# Nanobody design against a bacterial FeoA domain protein

The target is a bacterial FeoA domain protein, from a family associated with ferrous iron uptake.

Target sequence: MVPLTLIKPNRRCKVRASRGRHRHRNEALGFVPGEVLTIIQSDQGNLIVSLKDSRYALNKDQANSILVEDFDEHA

Starting nanobody: QVQLVESGGGSVQAGGSLRLSCAASGNTSSILVMGWFRQAPGKEREGVAALVRAFGITYYADSVKGRFTVSLDNAKNTVYLQMNSLKPEDTALYYCAALENVVNIERLREEDYDYWGQGTQVTVSA

The two are predicted to dock like this:
Amino acid sequence: MVPLTLIKPNRRCKVRASRGRHRHRNEALGFVPGEVLTIIQSDQGNLIVSLKDSRYALNKDQANSILVEDFDEHA
Amino acid sequence: QVQLVESGGGSVQAGGSLRLSCAASGNTSSILVMGWFRQAPGKEREGVAALVRAFGITYYADSVKGRFTVSLDNAKNTVYLQMNSLKPEDTALYYCAALENVVNIERLREEDYDYWGQGTQVTVSA
């Protein structure tokens, strides 16, 4: 599993864990293990993602705190 | 920490224009979103506009769409609110706000914002 910042745009990935001081806020917004998200845009580690039909903005520190698995690595 | 200072408020007649500024200082590199809220007398504070800094994505309350424009000068860490076609209903104390954390960008919720300015008064007379 890898930090969310390493996932390319338009890729689906699955949340595995959240770490550090942002954990509670990330989980309260729905970034919990098992949830699937898509990277919409990235710029210098900052991300726009889609989760449960809503769009979220993350700075790079927050994106690095979310650990994911790439859903589409076999495609 | 981040400090926010608003300016540009004042009095104008209906149909007029004003441009508000909000300068951010301090540890501004982590700021993800800058936005504007307002509170009219006897009403709850409401979201007006927001801008996602890195992407330039903007969001507006329905009541101001087409009349207000939010923009950013990254070099000065300053967000602007251009208010055109002002109505008496736009009379309020306008607050600049900023947030560092992950946020749902399809809504304006004041509890999501980490830093707040002191506000600048806008008064629109009939």

Numbering is sequential along each chain and follows no antibody scheme. The target's site spans the strand residues Q41–D43, N46–I48 and S54–L58, the loop residues R21 and N59, and the helical residues H22, R25, L29 and Q62.

All structures and binding effects here are model predictions, not experimental findings. Each step mutates the reference, meaning the best nanobody so far, and is compared with it.

## Step 1: L32S and I105V

Taken together, L32S and I105V are predicted to disfavor binding. In the reference, L32 in CDR1 rests on the target's A57, L58 and N59. I105 in CDR3 lies against target I48, R55 and A57, with a backbone hydrogen bond to R55. The mutant cannot be placed reliably. Both mutations remove nonpolar bulk, and either could be responsible. The starting design remains the reference.

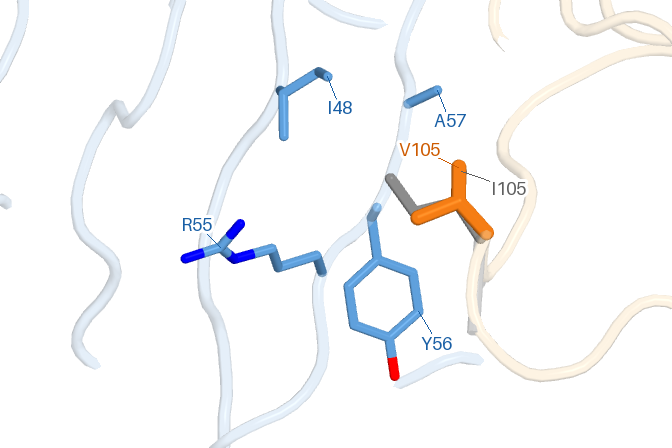
I105V beside I48, R55, Y56 and A57, with the old side chain gray, the new one orange and target residues blue. Only one of the repeated predictions is pictured each time, with dashes for its possible hydrogen bonds; the text follows the consensus of the predictions, so the two can differ.

## Step 2: E100I

Once E100I is in CDR3, predicted affinity is about unchanged. The backbone hydrogen bond to target N59 survives, another forms to Q62, and CDR2 contacts shift. This position seems to work through its main chain, so the charge may matter little. The mutation is not kept.

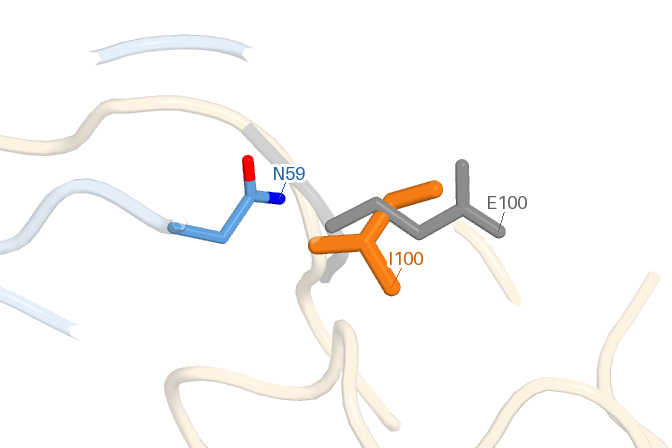
E100I near target N59.

## Step 3: V33T, A54G and V102K

As a result of V33T, A54G and V102K, predicted affinity is lost. In the reference, V33 in CDR1 has no lasting target contact and A54 in CDR2 touches target N46. V102 in CDR3 nestles among target R25, L29, F31, Y56, L58 and Q62. Lysine may be unwelcome beside R25, but the mutant's placement is uncertain and the effects cannot be separated. None is kept.

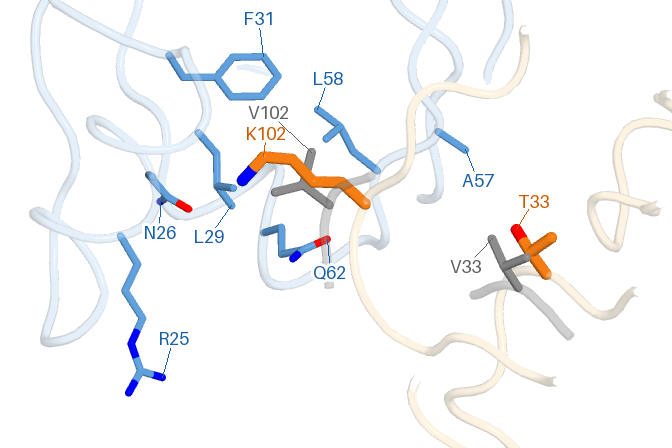
V102K and V33T, with target R25, L29, F31, L58 and Q62.

## Step 4: V102P

In the presence of V102P, modelled binding appears unaffected. Proline retains contact with target R25, L29, L58 and Q62. It gives up F31, Y56 and valine's backbone hydrogen bonds to R25 and Q62, while the binder's E100 gains one to Q62. A compact nonpolar ring apparently fills this spot adequately. The reference keeps valine.

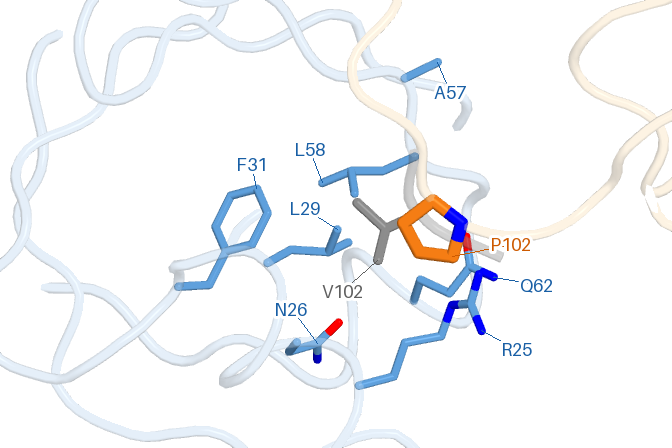
V102P among target R25, L29, L58 and Q62.

## Step 5: I105Y, R107Y and D112Q

Incorporating I105Y, R107Y and D112Q in CDR3 is predicted to reduce affinity sharply. In the reference, I105 sits against the target's R55–A57 strand, R107 grazes target L29, and D112 has a backbone hydrogen bond with target R25. No dependable binding mode emerges. Tyrosine may be too large at 105, though this is not tested alone. All are discarded.

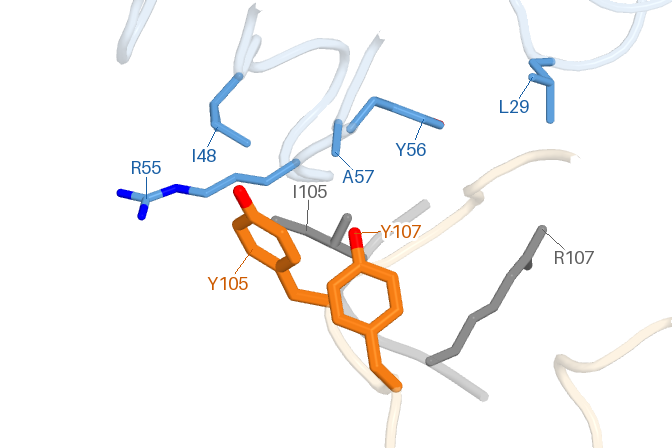
I105Y and R107Y, with target L29, I48 and R55–A57.

## Step 6: N101W and V102E

If you make N101W and V102E in CDR3, predicted binding stays put. N101 touches target R25 and hydrogen-bonds to Q62, whereas tryptophan spreads across R21, H22 and R25 and pairs its backbone with N59. E102 loses target F31 and Y56 but forms a salt bridge with R25 and a hydrogen bond to Q62. The new polar contacts may just offset the cost of partly burying a charge. The reference stands.

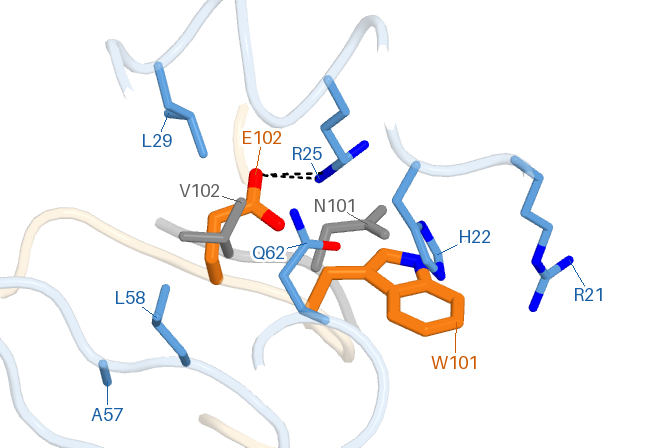
V102E and N101W near target R21, H22, R25, L29 and Q62.

## Step 7: V103E

Taken on its own, V103E is predicted to disfavor binding strongly. V103 in CDR3 pairs backbone to backbone with target A57, and the glutamate variant has no well-defined docking position. Valine favors an extended strand, so glutamate may weaken that pairing or bring charge into nonpolar surroundings. Valine stays.

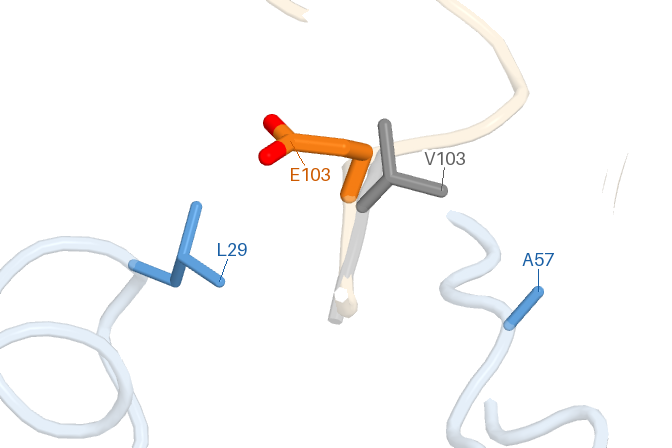
V103E beside target L29 and A57.

## Step 8: E106V

Once E106V is in CDR3, affinity is expected to be lower. E106 lies against target S54 and R55 and forms a salt bridge with R55. The mutant's position is unresolved, but valine cannot pair with arginine's charge, which is a likely cause. Glutamate stays.

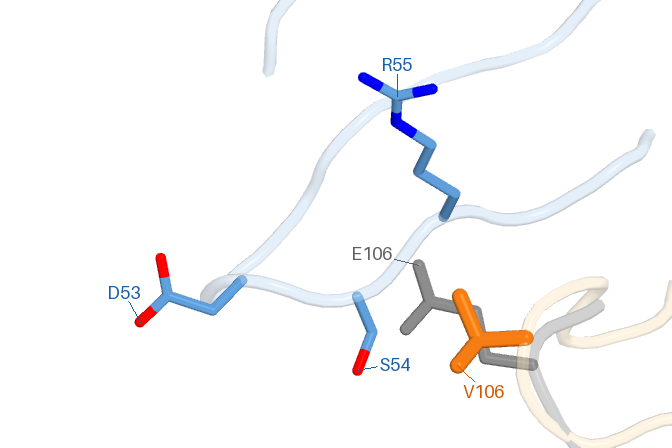
E106V near target D53, S54 and R55.

## Step 9: V103L, I105V and R107Y

As a result of V103L, I105V and R107Y, much predicted affinity is lost. The reference's V103 and I105 pair with the target backbone at A57 and R55, while R107 only brushes L29. The mutant finds no convincing fit. Even conservative swaps may disturb this CDR3 strand, although R107Y could also contribute. None is carried forward.

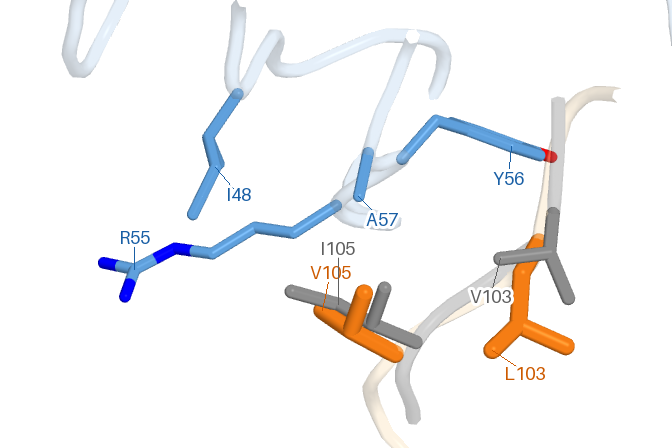
I105V and V103L, with target I48 and R55–A57.

## Step 10: F55Y, I57V and V103T

In the presence of F55Y, I57V and V103T, modelled binding appears diminished. In the reference's CDR2, F55 covers target Q41–D43 and N46–I48, and I57 touches I48. V103 supplies the backbone bond to target A57. Each mutation adds polarity or trims bulk, but without a reliable complex the cause is unclear. The reference is unchanged.

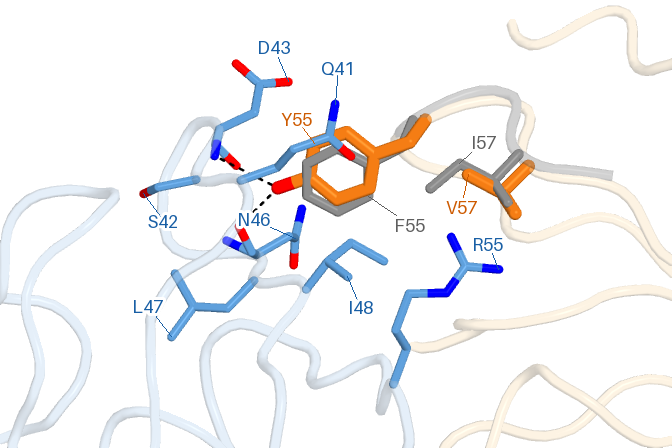
F55Y and I57V, with target Q41–D43, N46–I48 and R55.

## Step 11: F55N

Incorporating F55N is not expected to alter affinity appreciably. Of the broad target patch under the phenyl ring, asparagine reaches only I48. Elsewhere, the binder's A54 takes over from I57 against target I48, and E100 gains a backbone bond to Q62. The ring's contacts thus seem less important than their extent suggests. F55 is retained.

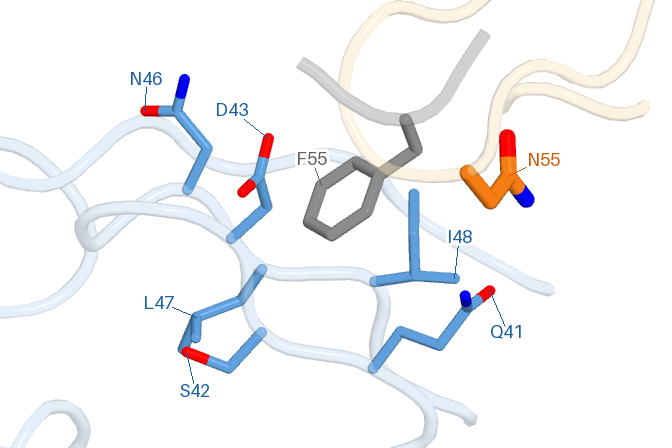
F55N over target Q41–D43 and N46–I48.

## Step 12: I57L and N104F

If you make I57L and N104F, predicted binding goes down. In the reference, I57 meets target I48, and N104 in CDR3 leans on target Y56. The mutant's orientation is uncertain, so there is no sign that phenylalanine stacks with Y56, and either mutation may carry the cost. Both are dropped.

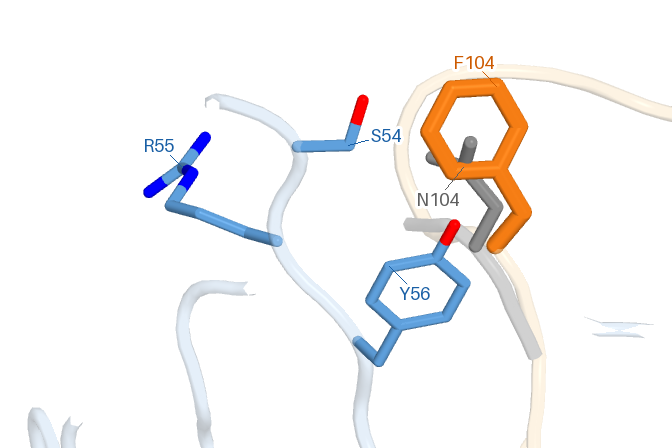
N104F beside target S54, R55 and Y56.

## Step 13: S30N, I105P and R107F

Taken together, S30N, I105P and R107F are predicted to disfavor binding heavily. The reference's S30 in CDR1 has a backbone hydrogen bond to target N59, I105 has one to R55, and R107 skims L29. No trustworthy complex results. Proline lacks an amide hydrogen and could break the strand pairing, though its effect is not isolated. The starting design is still the reference.

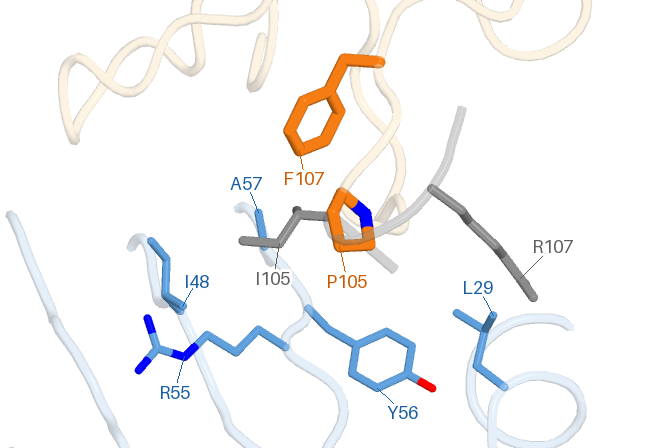
I105P and R107F, with target L29, I48 and R55–A57.

## Step 14: V52L, N101F and N104E

Once V52L, N101F and N104E are in the sequence, predicted affinity is higher. V52 in CDR2 only grazes target I48 and A57, whereas the longer leucine settles against A57. F101 trades asparagine's R25 contact and Q62 hydrogen bond for packing against target H22 and Q62 and a backbone pairing with N59. E104 keeps target Y56 and adds a hydrogen bond to S54.

The binder's I57, V102 and E106 lose contact with target I48, F31 and S54, respectively. The new packing and hydrogen bonds plausibly outweigh this, but no single mutation can be credited. This variant becomes the reference.

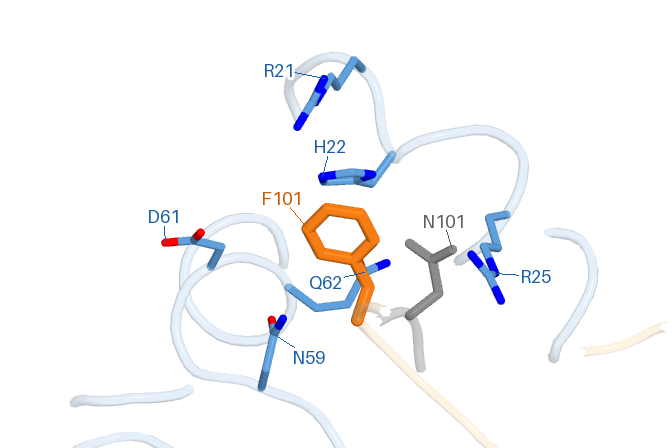
N101F near target R21, H22, R25, N59 and Q62.

## Step 15: A54G

As a result of A54G, predicted affinity is gained. Alanine touches target N46, while glycine only skims D43, so the contacts do not explain the gain. Glycine may let the CDR2 turn adopt a less strained shape. The mutation joins the reference.

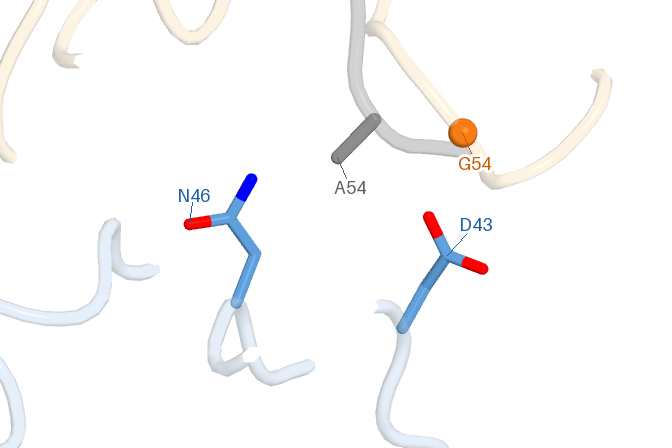
A54G near target D43 and N46.

## Step 16: V33A, F101N and I105V

In the presence of V33A, F101N and I105V, modelled binding appears diminished. Position 33 stays out of steady contact. N101 loses phenylalanine's packing against target H22 and backbone bond to N59, and merely brushes A57 and Q62. V105 keeps the backbone bond to target R55 but no longer reaches I48. Either loss could explain the decline. The step 15 design remains the reference.

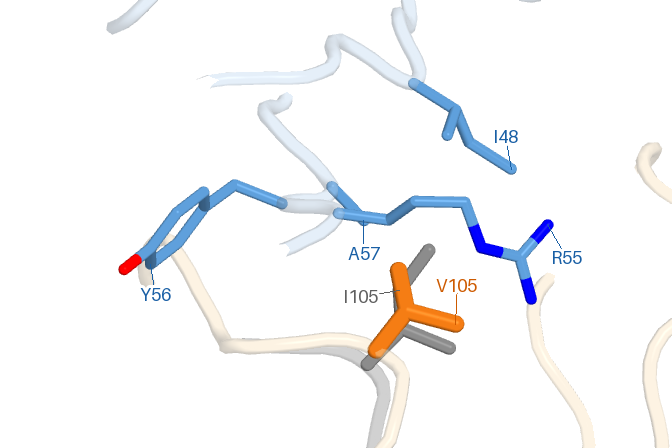
I105V beside target I48 and R55–A57.

## Step 17: L32N and F101Y

Incorporating L32N and F101Y is predicted to reduce affinity. N32 replaces leucine's packing against target A57 and L58 with a hydrogen bond to the A57 backbone. Y101 lies along target H22, R25, N26 and L29 and hydrogen-bonds to R25 and N26, but loses the N59 pairing. The binder's V102 also loses target R25. The added polar bonds apparently do not repay these losses, and neither mutation is kept.

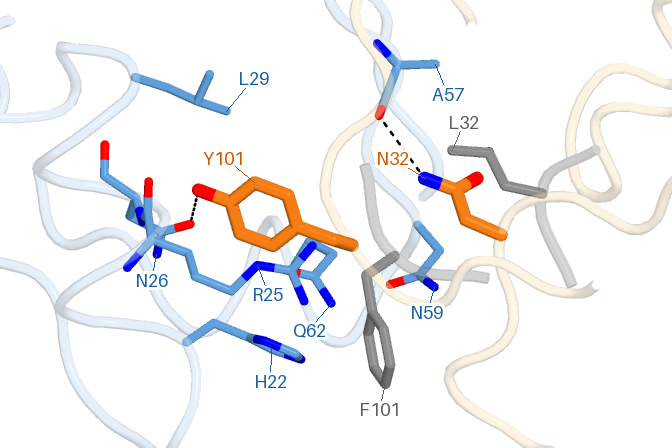
F101Y and L32N, with target H22, R25, N26, L29, A57 and N59.

## Step 18: L52V

If you make L52V, restoring the starting residue, predicted binding goes down steeply. Leucine's packing against target A57 gives way to glancing contacts with I48 and A57, although the binder's I57 regains I48. The shorter side chain may leave a gap in this context. The reference keeps L52.

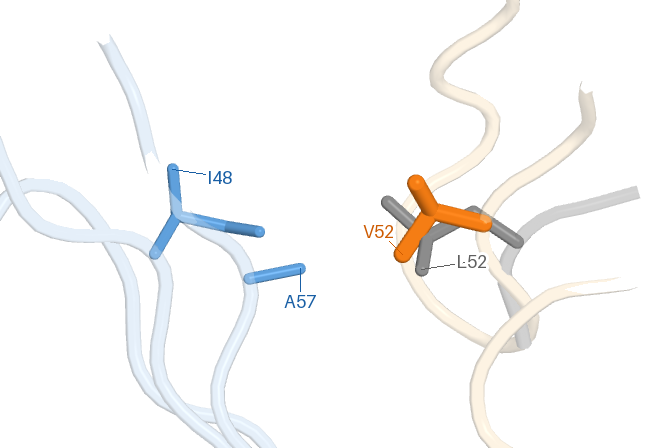
L52V near target I48 and A57.

## Step 19: L52V and L99A

Taken together, L52V and L99A are predicted to favor binding. Valine now rests on target A57, as leucine does in the reference. The binder's I57 regains target I48 and E106 adds a hydrogen bond to the R55 backbone, while S30 loses its bond to N59.

Position 99 in CDR3 has no steady target contact as either residue, yet L99A is the only difference from step 18. It probably acts indirectly, perhaps letting the loops settle so that valine reaches A57. This variant becomes the reference.

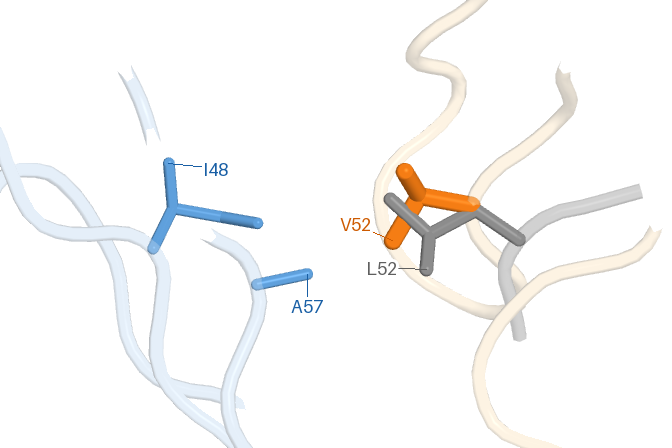
L52V, with target I48 and A57.

## The resulting design

The step 19 design is the best overall. It differs from the start by A54G, L99A, N101F and N104E, and is predicted to bind far better, with a confidently modelled interface.

Final sequence: QVQLVESGGGSVQAGGSLRLSCAASGNTSSILVMGWFRQAPGKEREGVAALVRGFGITYYADSVKGRFTVSLDNAKNTVYLQMNSLKPEDTALYYCAAAEFVVEIERLREEDYDYWGQGTQVTVSA

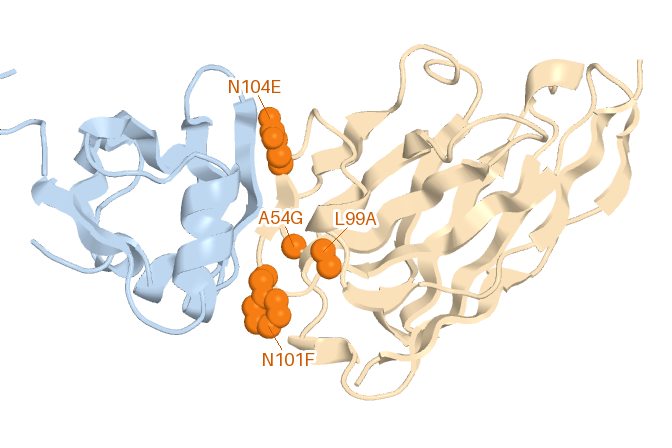
The whole final complex, with the target pale blue, the binder pale orange and side chains that differ from the start as orange spheres.

## What this target wants from a binder

The predictions favor a CDR3 that pairs its backbone with target N59, A57 and R55 through binder positions 101, 103 and 105. The preferred side chains are phenylalanine at 101, against target H22, and the β-branched V103 and I105. Position 102, beside target R25, L29 and L58, suits valine and tolerates proline, or glutamate alongside W101.

Acidic binder residues meet the target's polar groups: E106 pairs with R55, E104 with S54 and, in the final model, D114 with R25. Nonpolar L32 and V52 cover target A57. Small residues are favored at 54 and 99, with V52 depending on A99 in this background. The side chains at 55 and 100 appear more forgiving.

The predictions argue against glutamate at 103, removing the acid at 106, and shortening L52 while L99 remains. Replacing I105 or making position 32 polar also looks risky, although those mutations are only seen in combination with others.